Nanobody variants against a Methylophilaceae DNA repair methyltransferase

The target is methylated-DNA--[protein]-cysteine S-methyltransferase from Methylophilaceae. Its site is a largely hydrophobic patch of helices and loops, bordered by an aspartate. All structures and binding outcomes here are computed predictions, not measurements.

Target sequence: MTHTFDAIVPAPFGAVGIRTQDDFLVALELLAKPHAEQVSGDPFVQYIASRISQYLRDPTASLDIPIAIKGTPFQKRVWKAIAAVPAGKTITYGELADRVGSGPRAVANVCGANQVPLVIPCHRVVAKNGLGGFMQGKENGLAVKIWLLDHEAGI

Starting nanobody (VHH, 121 residues): QWQLVESGGGLVQAGGSLRLSCTASGFTFRIIGMGWYRQTAGNEREWVALIAPRGLIEYADSVKGRFTISRDNAKNTVYLQMNSLKPEDTAVYYCTALEYDRARFRVSEYWGQGTPVTVSS

Structure prediction before any mutation:
């Protein structure tokens, strides 16, 4: 699925594309290939892009960015629980499921439906004995997840 | 000057085992992950197994329970123990490494030359 981005921020794994609406972040896409940087003239978009760029260089930089995303009440509970996992820590699908009163497969599906990765840090959700999936199983998704976890391990 | 040196491929009967190894050397920056892909004739390369420096491991569903990836950190060497081999596992197996250059803000992926594995019925 191809979307027009309001800004594109360089990243070590490729790039991060963002889309905003009404002073909220509504989409963030981790792009596993290099993309030309795209700078917006909109000050809110510039602010969001700057926050993401800071995080990509410093894993302790806050990403408490205003988001407006669609989801069921269950999805929103799961995303809230994921957002509570601090940088440098991980949680298993089983532990996440226990926190929201569900099963590991259901919460894994919700992780895959995350519209704003990084801000809702689904890369911090891992399998009990491994890394787990990422980016809907796309070929380069695990490399992105590895970089993100390595980036935060330096905290 | 970087190298990924693979070994351990060959011919084996169905139900048998092989152990592949791959040694990474000559990389300027930190290797943040290593793993294995495979390619059957006429198809795209498919991911098999991956290990990050902190011991996080993931396998493709088709090999879970049969293949085991491990790492010797002192030697920058990863191993793929392949048990209960099936004819469908016949492929060229490629070692891969992810290198992170913090100064250039770039992750690069490198590939070995491949080691053929044939599983006869």
């Amino acid at each position: 699925m191809t979307h027009t981005f309001d800004a594109i921020v360089p990243a070590p794994f490729g790039a991060v594309g963002i889309r905003t609406q009404d002073d909220f972040l509504v989409a963030l896409e981790l792009l596993a290939k290099p993309h030309a940087e795209q700078v917006s003239g909109d000050p809110f978009v510039q602010y969001i892009a700057s926050r993401i760029s800071q995080y990509l260089r410093d894993p302790t930089a806050s990403l408490d960015i205003p988001i407006a995303i669609k989801g069921t009440p269950f999805q929103k509970r799961v995303w809230k629980a994921i957002a509570a996992v601090p940088a440098g820590k991980t949680i298993t699908y089983g532990e996440l499921a226990d926190r929201v009163g569900s099963g590991p497969r259901a919460v894994a599906n919700v992780c895959g439906a995350n519209q704003v990765p990084l801000v809702i840090p689904c890369h911090r959700v891992v399998a009990k004995n491994g890394l787990g999936g990422f980016m809907q199983g796309k070929e380069n998704g695990l490399a992105v997840k590895i970089w993100l976890l390595d980036h935060e391990a330096g905290i | 000057q970087w190298q990924l040196v693979e070994s351990g491929g060959g011919l084996v009967q169905a139900g048998g085992s092989l152990r592949l190894s791959c040694t990474a050397s000559g990389f300027t920056f930190r290797i943040i992950g290593m793993g294995w892909y495979r390619q059957t004739a006429g198809n795209e390369r498919e991911w098999v197994a991956l290990i990050a420096p902190r011991g996080l491991i993931e396998y493709a569903d088709s090999v879970k329970g049969r293949f085991t990836i491990s790492r010797d950190n002192a030697k920058n060497t990863v191993y793929l123990q392949m048990n209960s081999l099936k004819p469908e596992d016949t492929a060229v197996y490629y070692c891969t490494a992810l290198e992170y250059d913090r100064a250039r803000f770039r992750v690069s992926e490198y590939w070995g030359q491949g080691t053929p594995v044939t599983v006869s019925s």

Numbering runs sequentially along each chain and follows no antibody scheme. At the start, binder Ile32, Leu50, Ala52 and Leu98 gather around target Ile146, while binder Arg30 pairs with target Asp150. The binder's CDR2 runs alongside target Leu131 and Gly132, and its CDR3 covers target Pro12 and Trp147. Each variant is compared with the baseline, the best design so far.

With I32R/I57F/R102Y/F105L, the binder's predicted hold on the target loosens sharply. No reliable pose emerges. Binder Ile32 normally rests against target Ile146, Trp147 and Asp150, and binder Phe105 against target Ala11, Pro12, Leu56 and Arg57. Burying a charge at the first position or losing the ring at the second could be costly, but no replacement can be singled out.

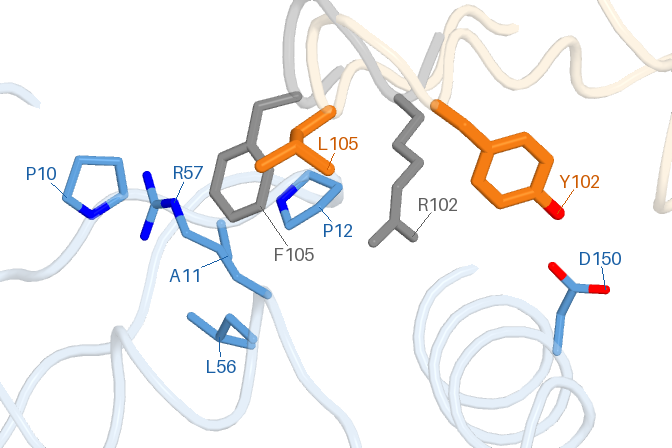
F105L and R102Y overlaid on the baseline pose near target Pro12, Leu56 and Arg57, with old side chains gray, new ones orange and target residues blue. The close-ups each come from a single predicted structure, whose polar contacts are dashed; a bond that most other predictions lack is treated as absent in the text.

Per the model, binding after I57T moves upward. Both residues at this CDR2 position make a backbone-to-backbone hydrogen bond with target Leu131, while neighboring binder Glu58 loses its packing against target Gly132. Threonine keeps the branched shape with less hydrophobic surface, but the contacts do not explain the gain. I57T joins the baseline.

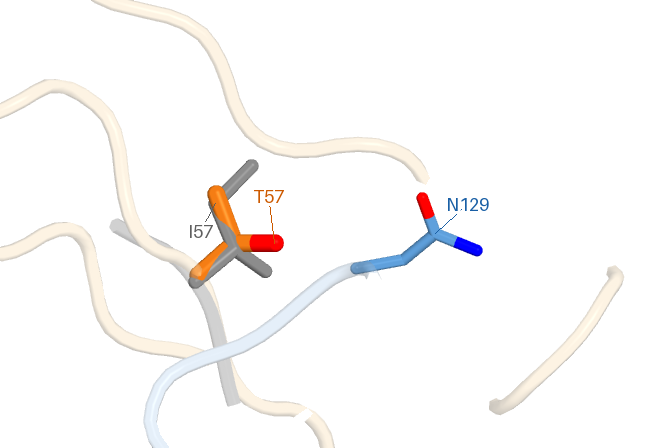
I57T near target Asn129.

In silico, the R30H/I32L/P53S/Y100I variant's affinity falls far below the baseline's. The model cannot place it with confidence. The original binder residues all touch the target: Arg30 at Asp150, Ile32 and Pro53 around Ile146 and Asp150, and Tyr100 at Pro12 and Trp147. Disturbing so much at once probably accounts for the loss, though the shares are unknown.

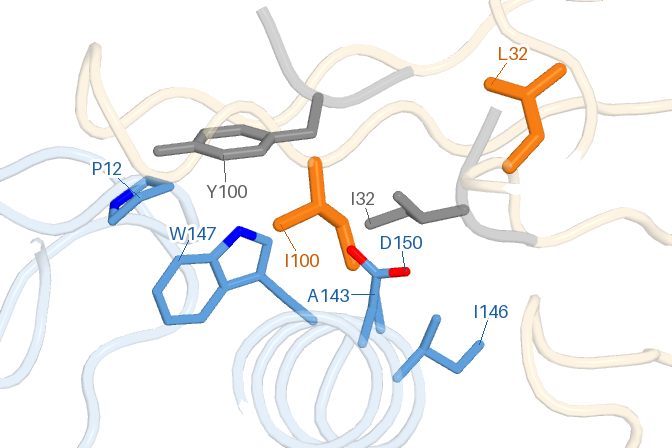
I32L and Y100I overlaid on the baseline pose near target Pro12, Ile146, Trp147 and Asp150.

R30N is predicted to render the binder less potent at binding the target. Arg30 in CDR1 forms a salt bridge with target Asp150, whereas the shorter, neutral asparagine finds no lasting contact. Charge pairing appears to matter in this baseline, where no other binder residue bridges to that aspartate.

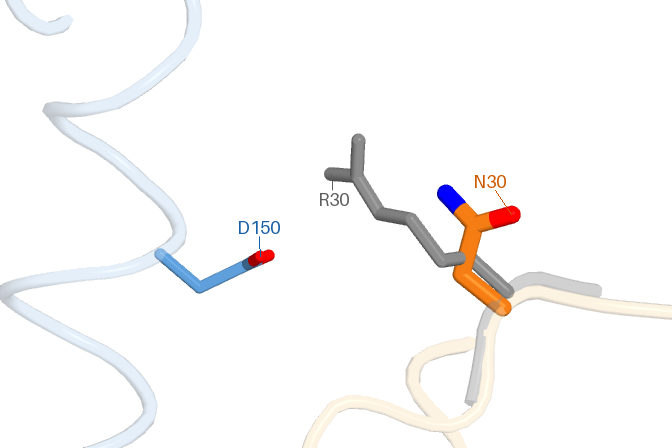
R30N near target Asp150.

With Y100D/F105Y/R106T/V107L, the modelled hold becomes much looser. No dependable pose remains. In the baseline, binder Tyr100, Phe105 and Val107 surround target Pro12, which binder Arg106 only grazes. Aspartate seems a poor match for this nonpolar surface, but the other replacements may also contribute.

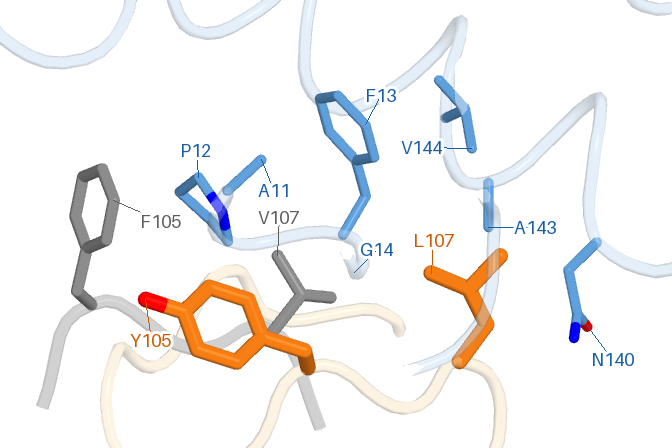
F105Y and V107L overlaid on the baseline pose near target Ala11, Pro12, Phe13 and Ala143.

Per the model, binding after Y100V moves steeply downward. The CDR3 tyrosine lies against target Pro12 and Trp147, and with valine the binder has no convincing placement. Proline and tryptophan both pair well with aromatic rings, and a short, branched side chain probably cannot span them.

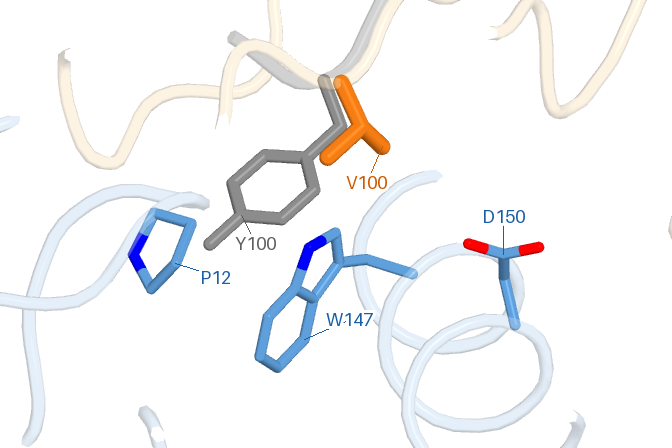
Y100V near target Pro12, Trp147 and Asp150.

In silico, the G33F variant's affinity declines greatly. Gly33 in CDR1 just brushes target Ile146, and the variant yields no trustworthy pose. The likely cause is crowding, since a position that fits glycine may have no room for a phenyl ring.

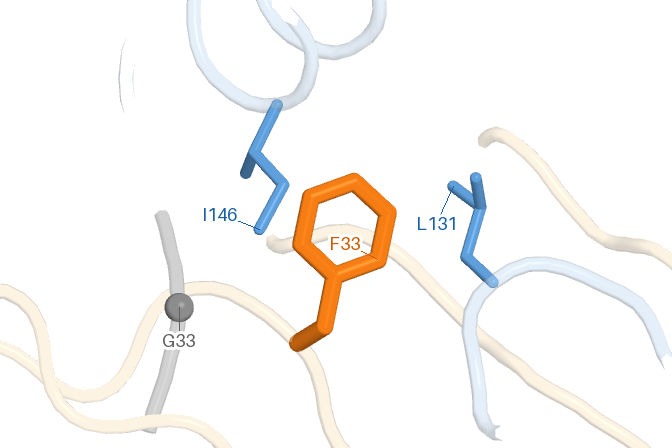
G33F near target Leu131 and Ile146.

E58S makes for a weaker binder in the prediction. In the baseline, binder Glu58 only skims target Gly130, Leu131 and Gly132, while serine settles against Leu131. These contacts do not explain the loss, although glutamate's reach or charge may help.

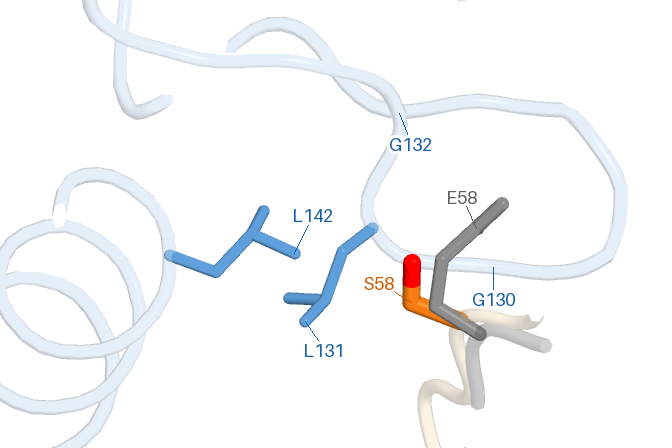
E58S near target Gly130, Leu131, Gly132 and Leu142.

With P53R, the predicted hold on the target tightens. Pro53 in CDR2 leans on target Ile146 and Asp150, and arginine trades that packing for a salt bridge with Asp150. A positive side chain plausibly suits this acidic edge better, even with binder Arg30 already there. P53R is carried forward.

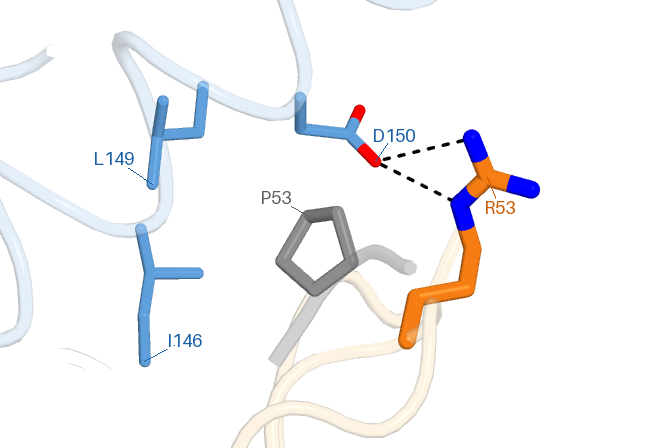
P53R near target Ile146, Leu149 and Asp150.

Per the model, binding after E109Q moves upward. Glu109 in CDR3 has no persistent target contact, and glutamine makes only a glancing one with target Asn140. Removing a negative charge may matter more than so faint a touch, but the cause is uncertain. E109Q enters the baseline.

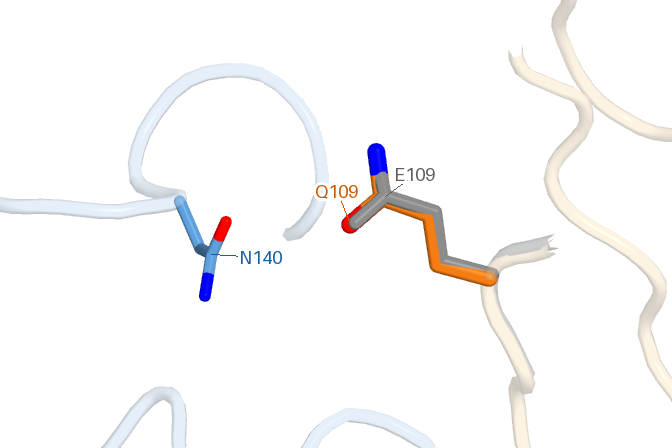
E109Q near target Asn140.

In silico, the A52S variant's affinity is on par with the baseline's. Both small CDR2 side chains sit against target Ile146, so the added hydroxyl seems tolerated without being useful. The baseline keeps alanine.

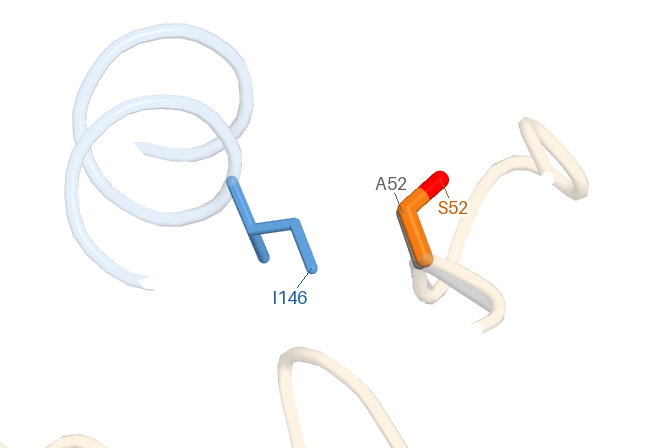
A52S near target Ile146.

V107T is expected to render the binder less potent at binding. Threonine keeps valine's backbone hydrogen bond with target Pro12 and its packing against Pro12 and Trp147, and adds a hydrogen bond to the Pro12 backbone. Elsewhere, binder Leu50 stops packing against target Ile146. That loss, or the cost of stripping water from a hydroxyl in nonpolar surroundings, may outweigh the new bond.

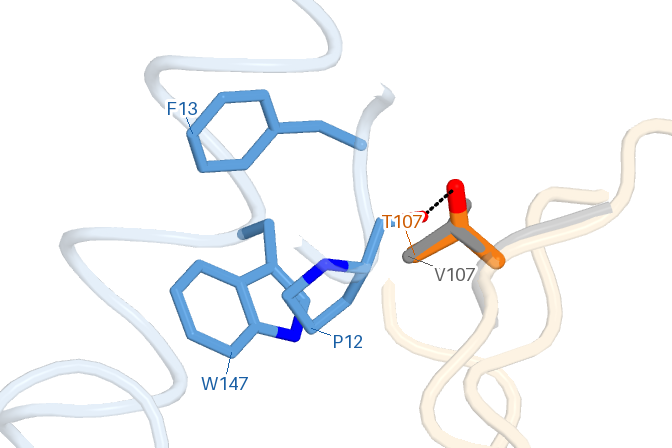
V107T near target Pro12, Phe13 and Trp147.

With R102E, the computed hold is essentially unchanged. Binder Arg102 donates a hydrogen bond to the backbone of target Arg57, while glutamate makes no stable contact. The bond appears dispensable, as even a charge reversal is tolerated. The baseline stands.

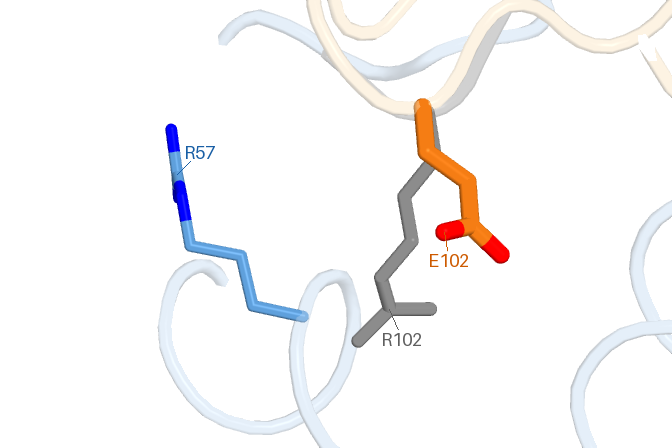
R102E near target Arg57.

Per the model, binding after S108T moves neither up nor down. Neither residue at this CDR3 position engages the target consistently, which fits an extra methyl group making little difference. Serine stays in the baseline.

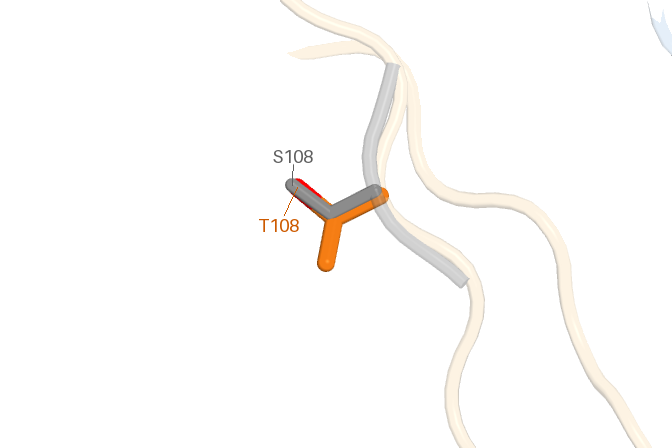
S108T, with no target residue close enough to draw.

In silico, the R30H/A52S/A103R/S108T variant's affinity roughly matches the baseline's. Binder Ser52 still meets target Ile146, and binder positions 103 and 108 have no regular target contact before or after. Binder His30 gives up the salt bridge with target Asp150, a loss that accompanies weaker predicted binding in R30N. Binder Arg53 may now cover that role, or the other replacements may compensate. The variant is not kept.

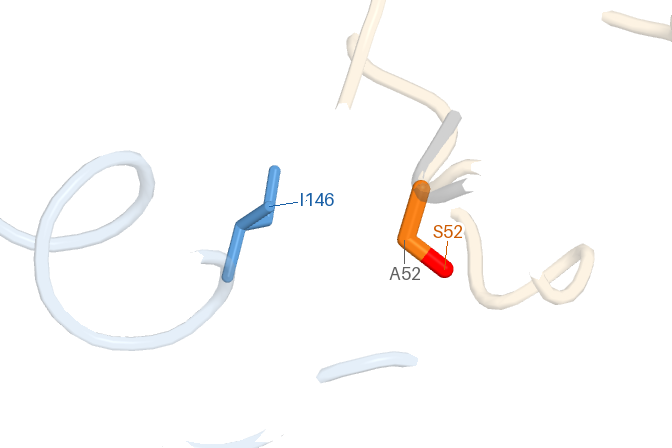
A52S in the combined variant, near target Ile146.

F29G/A52S/R54A/S108T renders the binder more potent in predicted binding. Binder Ala54 loses the contact that arginine makes with target Ala153, binder Ser52 stays against target Ile146, and binder positions 29 and 108 remain without steady contacts. Since A52S and S108T are each neutral alone, F29G, R54A or the combination may be responsible, but the contacts offer no explanation. All four are carried forward.

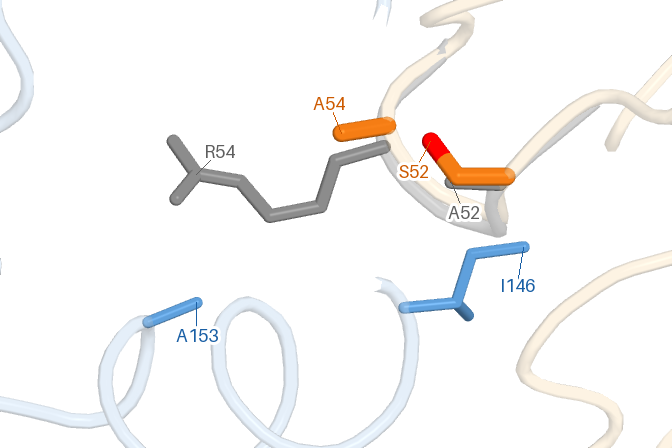
A52S and R54A near target Ile146 and Ala153.

The best design overall is therefore F29G/A52S/P53R/R54A/I57T/S108T/E109Q. It has a confidently modelled interface and is predicted to bind far better than the start.

Final sequence: QWQLVESGGGLVQAGGSLRLSCTASGFTGRIIGMGWYRQTAGNEREWVALISRAGLTEYADSVKGRFTISRDNAKNTVYLQMNSLKPEDTAVYYCTALEYDRARFRVTQYWGQGTPVTVSS

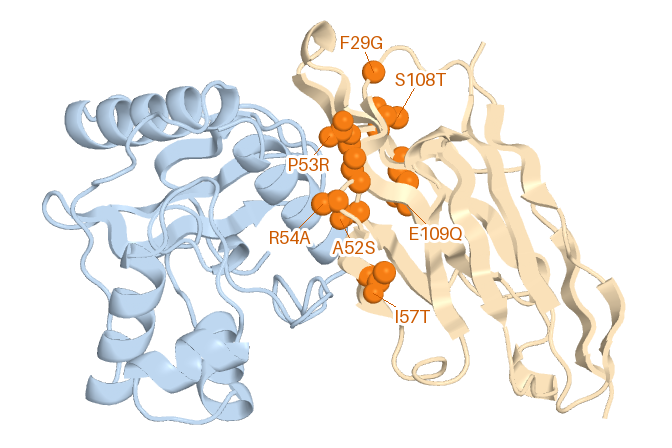
The final complex, with the target pale blue, the binder pale orange and side chains that differ from the start as orange spheres.

The predictions favor a binder that covers target Pro12 and Trp147 with an aromatic residue at position 100 and a nonpolar one at 107, whose backbone also bonds to Pro12. Binder Phe105 extends this patch, and binder Ile32 covers target Ile146 and Trp147, though neither is tested alone. Binder Trp47, Leu50 and Leu98, never varied, add hydrophobic contact with target Leu142 and Ala143. Near target Ile146, the binder does well with glycine at 33 and either alanine or serine at 52.

Around this core, the predictions favor binder Thr57 and Glu58 along the target's Leu131 loop, neutral glutamine at 109, and arginine within reach of target Asp150. Binder positions 30 and 53 can each supply that charge, although only Arg30 shows the salt bridge in the final model. Binder positions 102 and 108 tolerate the replacements tried. The changes to avoid are bulk at 33, loss of the ring at 100, a hydroxyl at 107, shortening Glu58 to serine, and leaving target Asp150 without a positive partner.